Target, a phasin domain-containing protein: MACQRIDPVVYECQELLETINNVVIEAQTITQSEQMAEGEEPNLDIWLQAADILSKGSEAIANVNIDDSILQNYQTQVSDIYNEQAQATYTMVEAWQKKDLEKAMAAQARAQTAGQLEKTTGESLNNYCQDKEKELPSAP

Starting minibinder, 66 residues: EKFSKRKKARKKLRKELEKLVEEAKEKLEEVEEEEDDDDDDDGEIKRFNIIFIIFALILMISLLFF

Structure prediction before any mutation:
Amino acid sequence: MACQRIDPVVYECQELLETINNVVIEAQTITQSEQMAEGEEPNLDIWLQAADILSKGSEAIANVNIDDSILQNYQTQVSDIYNEQAQATYTMVEAWQKKDLEKAMAAQARAQTAGQLEKTTGESLNNYCQDKEKELPSAP
Amino acid sequence: EKFSKRKKARKKLRKELEKLVEEAKEKLEEVEEEEDDDDDDDGEIKRFNIIFIIFALILMISLLFF
Repeated sequence: MACQRIDPVVYECQELLETINNVVIEAQTITQSEQMAEGEEPNLDIWLQAADILSKGSEAIANVNIDDSILQNYQTQVSDIYNEQAQATYTMVEAWQKKDLEKAMAAQARAQTAGQLEKTTGESLNNYCQDKEKELPSAP
Repeated sequence: EKFSKRKKARKKLRKELEKLVEEAKEKLEEVEEEEDDDDDDDGEIKRFNIIFIIFALILMISLLFF
């Protein structure tokens, strides 16, 4: 009787979202000390570390064991998005070092596109997992 | 419910950062209008700095979607 009713989709949601949140927290921690004041130079080491976190985080997200086909699609989308963010960040750092305006503009546009996808994907994933949690029986 | 409280706090911060992105984009447009002249070097440096700020803000915003 007991132990039969853990919904595997809810469990997979928890694992995937936990993995994503760990990546986010690590990247936020590295970047939160960076002040983007006009006239100050960015600390490129911090932005390279953020890119590494996102790149490794993309791989970690892709490696979460997911059987649910809808969650697999979200897993792939989030993994691709963080890889795009990592690559845009590497490109922006290179553009800064070389003072290459066109490369900087391309990197910024790439990051903006990935961010828009992340917003849509994140909202959908959160809603899917919240809906799955609400489907679980609960005592009145 | 834990997700709901975190979601609310993140949504508020995200809106504040989105305002900063829009302000930076408006400043970039102002710099681009002032730089229709032939004097490109100083203008490119100003544009580059603003583009980096927009990039950094966009990345920080994306970290708040989850």

The binder's second helix lies along a mostly helical site. Target Trp47, Met92, Trp96 and Leu101 form a hydrophobic stretch beside a loop carrying Glu38, and the binder's tail reaches target Ile20 and Val78. All structures and effects here are computed, so real binding may differ. Each mutant is made from, and compared with, the best design so far, called the template.

## Mutant 1: p.Ile51Val

Binder Ile51 rests against target Leu101, Ala104, Met105 and Gln108. Shortening it is predicted to be harmless, and the template stays. Valine keeps only Ala104 and Met105, but new contacts elsewhere, including a hydrogen bond from binder Lys25 to target Gln112, may compensate.

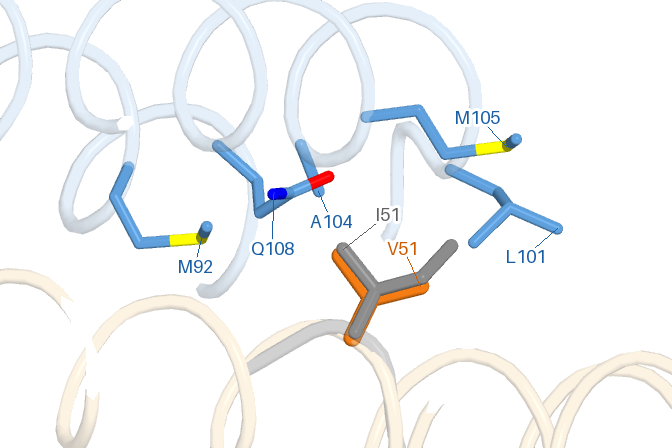
The p.Ile51Val swap, old side chain gray and new orange, with target Leu101, Ala104, Met105 and Gln108 in blue. These views use one predicted model apiece and draw its polar contacts as dashes; some don't hold up in repeat predictions, and the text doesn't count them.

## Mutant 2: p.Leu63His

Binder Leu63 touches target Val24, Ala27 and Gln28, and its backbone hydrogen-bonds to Gln28. With histidine, computed binding goes down sharply. The binder cannot be placed reliably, perhaps because a polar ring suits this largely nonpolar patch poorly.

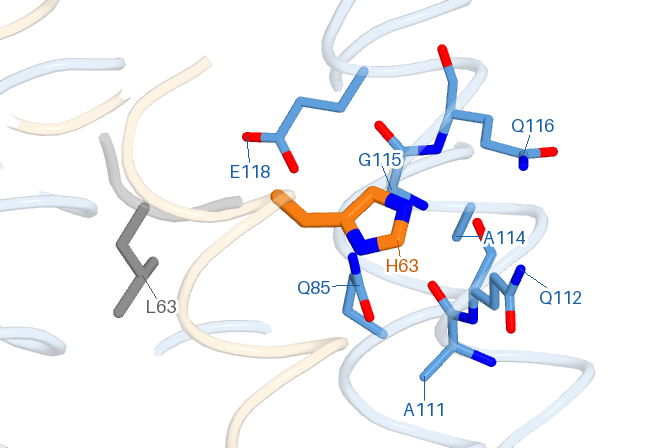
Overlay of p.Leu63His on the template pose, with target Gln85, Ala111 and Glu118.

## Mutant 3: p.Lys7Asn

Lys7, in the binder's first helix, has no lasting target contact. Computed binding holds about level, and the swap is not kept. Asparagine finds no steady partner either.

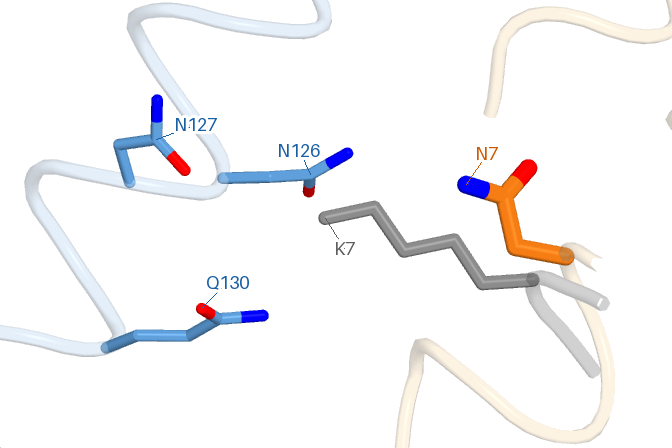
The p.Lys7Asn swap near target Asn126, Asn127 and Gln130.

## Mutant 4: p.Leu59Ile

Leu59, in the binder's second helix, meets target Trp47 and Gln85. The swap is predicted to be helpful and enters the template. Isoleucine keeps both partners, while binder Ile58 gains target Gln108. Branching nearer the backbone may improve the local fit at no cost in hydrophobicity.

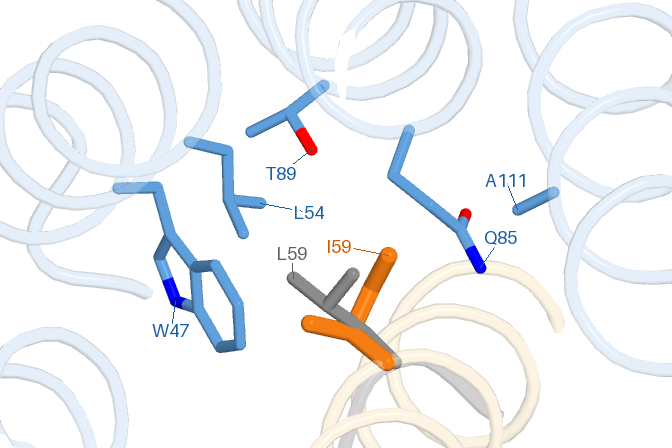
The p.Leu59Ile swap beside target Trp47, Leu54 and Gln85.

## Mutant 5: p.Phe52Tyr

Binder Phe52 nestles among target Pro42, Trp47, Met92 and Trp96. Adding a hydroxyl is predicted to be very harmful. No dependable binding mode emerges, plausibly because this greasy pocket cannot accommodate the polar tip.

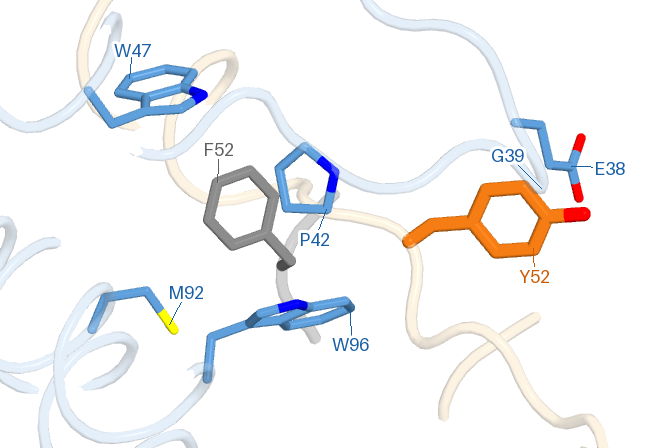
Overlay of p.Phe52Tyr on the template pose, with target Pro42, Trp47, Met92 and Trp96.

## Mutant 6: p.Phe52Trp

Tryptophan now replaces binder Phe52 in that same pocket. Computed binding goes far down, and the binder's placement becomes uncertain. Together with tyrosine, this suggests that aromaticity is not enough: the pocket probably tolerates little extra bulk or polarity.

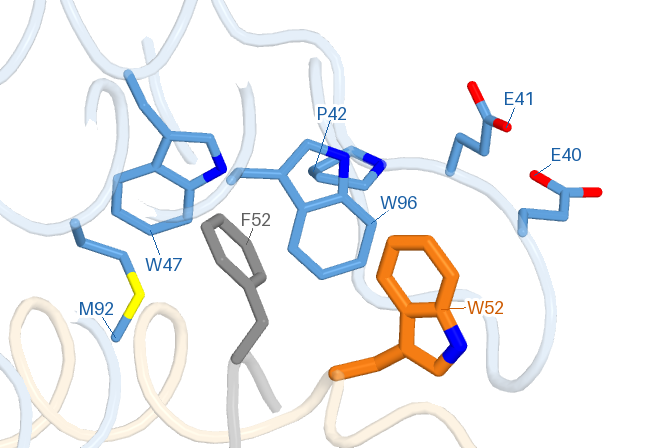
Overlay of p.Phe52Trp on the template pose, with target Trp47, Met92 and Trp96.

## Mutant 7: p.Arg47Glu and p.Phe52Tyr

Binder Arg47 leans on target Leu101, while binder Phe52 occupies its pocket. The pair is predicted to be strongly harmful, leaving no trustworthy complex. Tyrosine alone does as much, so the effect of the charge reversal cannot be read.

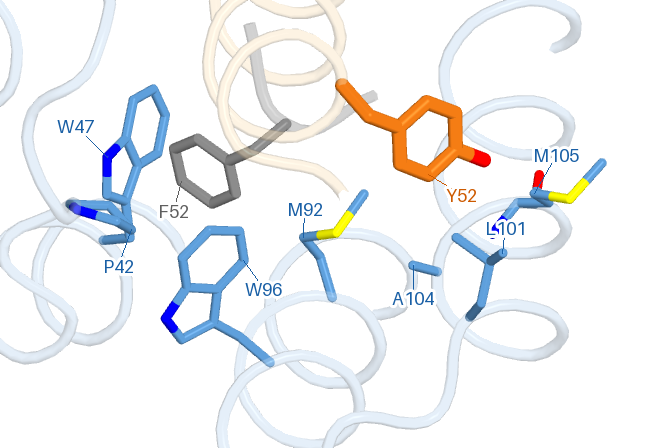
Overlay of p.Phe52Tyr on the template pose, with target Trp47, Trp96 and Leu101.

## Mutant 8: p.Glu1Ser and p.Glu35Leu

Both glutamates lie in binder loops without steady target contacts. Computed binding goes up, and both swaps are carried forward. Neither new residue engages the target, so the contacts do not explain the gain.

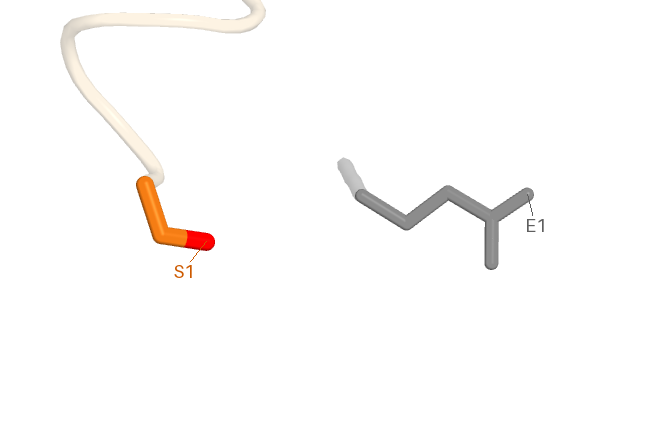
The p.Glu1Ser swap, old binder overlaid on the new pose, with no target residue nearby.

## Mutant 9: p.Glu44Phe and p.Leu63Val

Binder Glu44 grazes target Leu101, and binder Leu63 covers target Val24, Ala27 and Gln28. This combination sends computed binding down. Phe44 reaches target Lys99 and Leu101, but Val63 loses Val24, and binder Met60 slips off target Trp47. Valine may be too short here, although neither swap is tested alone.

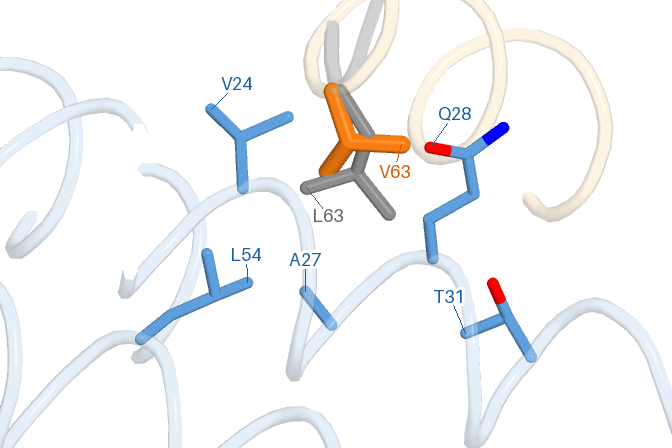
The p.Leu63Val swap facing target Val24, Ala27 and Gln28.

## Mutant 10: p.Lys27Arg and p.Ile51Met

In the current template, Lys27 of the first helix has no stable partner, and Ile51 contacts target Ala104, Met105 and Gln108. Together the swaps are predicted to be helpful, giving a new template.

Arg27 forms a salt bridge with target Glu38, and the flexible Met51 lies against target Leu101 and Ala104. Binder Asn49 also gains hydrogen bonds to the backbone of target Glu38 and Glu40. A better hold on this acidic loop may contribute, but the credit cannot be divided between the swaps.

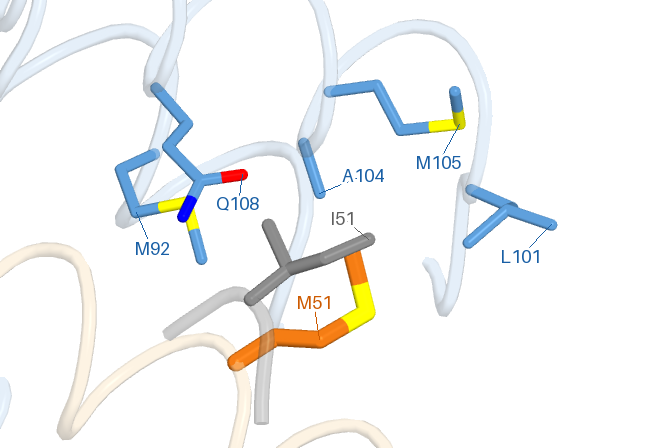
The p.Ile51Met swap among target Leu101, Ala104, Met105 and Gln108.

## Mutant 11: p.Phe3Ala and p.Leu57Phe

Phe3, in the binder's first helix, brushes target Gln130, while Leu57, in its second, touches target Met36. Computed binding goes down steeply, with no reliable docking arrangement. The larger ring might crowd the target loop, though losing Phe3 could matter too.

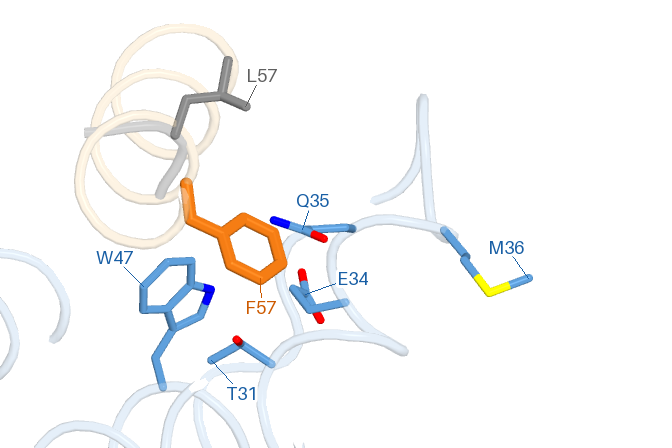
The p.Leu57Phe swap near target Thr31, Met36 and Trp47.

## Mutant 12: p.Phe52Tyr and p.Phe65Arg

The pocket around binder Phe52 now also includes target Leu44 and Val93. In the binder's tail, Phe65 lies along target Glu118 and Lys119. The prediction is that these swaps are very harmful. As with every Tyr52 mutant, no convincing complex forms, so little can be learned about Arg65.

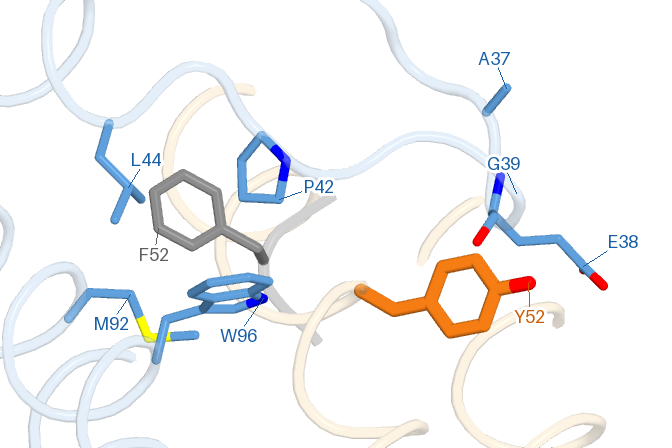
Overlay of p.Phe52Tyr on the template pose, with target Pro42, Leu44, Met92 and Trp96.

## Mutant 13: p.Arg27Glu and p.Glu44Lys

Binder Arg27 pairs with target Glu38, while binder Glu44 only skims target Lys99. With both charges reversed, computed binding goes down. Neither replacement holds a contact, and binder Asn49 and Ile50 also let go of Glu38. Trading a salt bridge for like charges is the likely cause, though Lys44 may contribute.

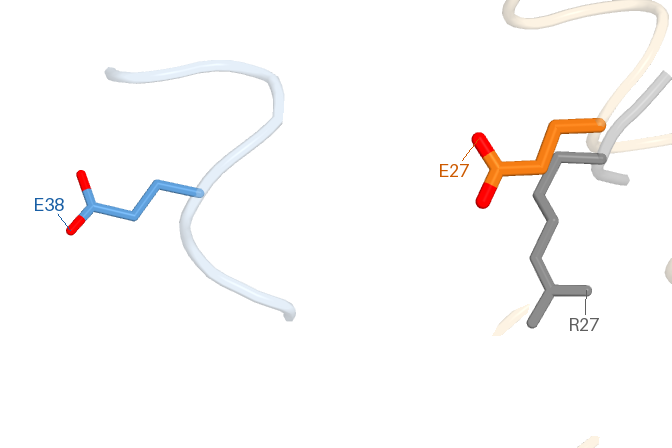
The p.Arg27Glu swap opposite target Glu38.

## Mutant 14: p.Glu44Asp and p.Phe65Tyr

Binder Glu44 sits at the edge of target Lys99, and binder Phe65 against target Glu118 and Lys119. The pair is predicted to be harmless, and the template is unchanged. Asp44 has no steady partner, while Tyr65 moves to target Asn21 and Ile25. Binder Lys7 gains hydrogen bonds as binder Asn49 loses some, so the changes may cancel.

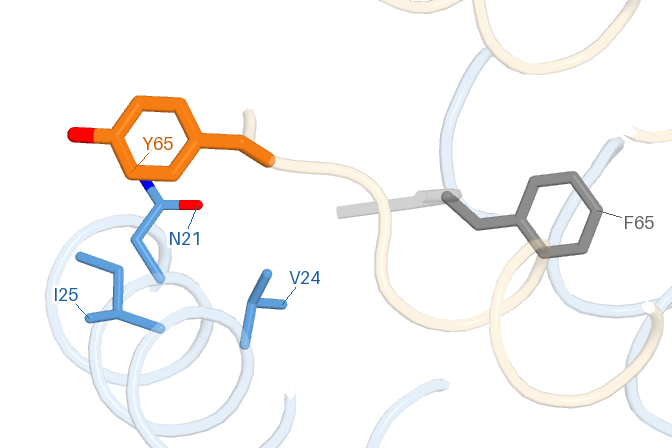
The p.Phe65Tyr swap, old binder overlaid on the new pose, with target Asn21, Val24 and Ile25.

## Mutant 15: p.Phe55Asp

Binder Phe55, midway along the second helix, covers target Ala88, Thr89, Met92, Ala107 and Ala111. Aspartate drives computed binding far down, and no credible placement remains. It presumably leaves a gap and buries a charge against a mostly nonpolar surface.

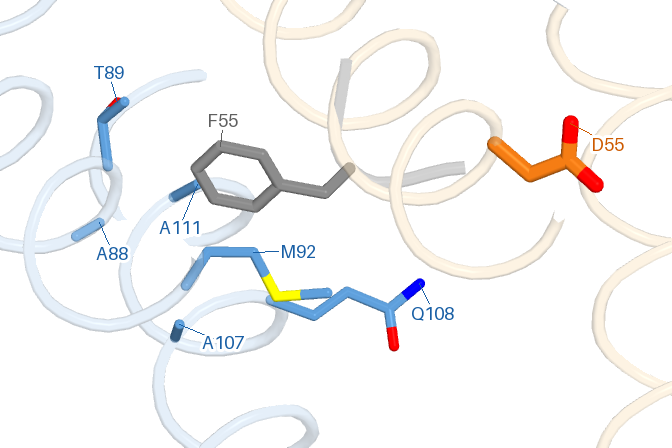
Overlay of p.Phe55Asp on the template pose, with target Ala88, Met92 and Ala111.

## Mutant 16: p.Lys7Gln and p.Phe48Leu

Binder Lys7 lacks a steady partner, and binder Phe48 contacts target Trp96, Lys99, Asp100 and Leu101. Computed binding goes up, so both swaps stay. Leu48 keeps those neighbors except Asp100, suggesting that a ring is unnecessary here. Gln7 just reaches target Asn126, and binder Arg10 gains a hydrogen bond to target Asn21. Either swap could be responsible.

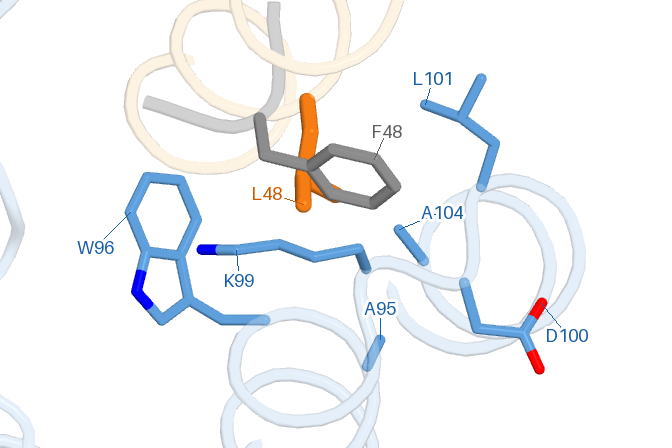
The p.Phe48Leu swap beside target Trp96, Lys99, Asp100 and Leu101.

## The resulting design

Mutant 16 is the overall best, with computed binding far above the start. It carries p.Glu1Ser, p.Lys7Gln, p.Lys27Arg, p.Glu35Leu, p.Phe48Leu, p.Ile51Met and p.Leu59Ile.

Its sequence: SKFSKRQKARKKLRKELEKLVEEAKERLEEVEEELDDDDDDDGEIKRLNIMFIIFALIIMISLLFF

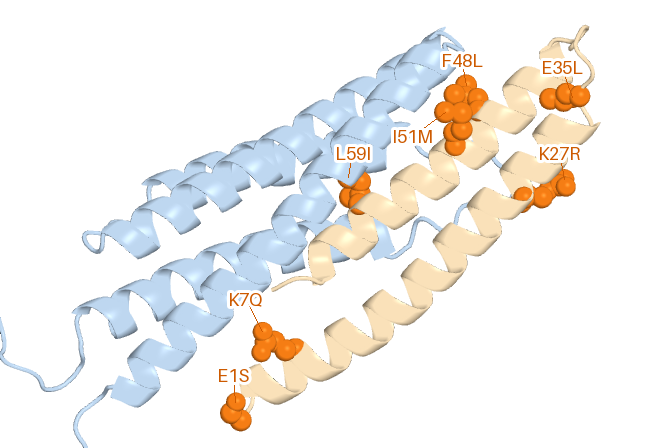
The final complex, target pale blue and binder pale orange, with side chains that differ from the start as orange spheres.

## What this target wants

The predictions favor a hydrophobic helix face built around binder Phe52, in the pocket lined by target Trp47, Met92 and Trp96, and binder Phe55, over the neighboring alanine-rich patch. Around these they favor nonpolar side chains on the binder: Leu48, Met51, Ile59 and Leu63. At the rim, they favor holding the target's Glu38 loop through positively charged binder Arg27 and hydrogen bonds from binder Asn49.

On the binder, they argue against a larger or more polar ring at 52, aspartate at 55 and histidine at 63. Valine at 63, phenylalanine at 57 and an acid at 27 also look unfavorable, though that evidence comes only from paired swaps.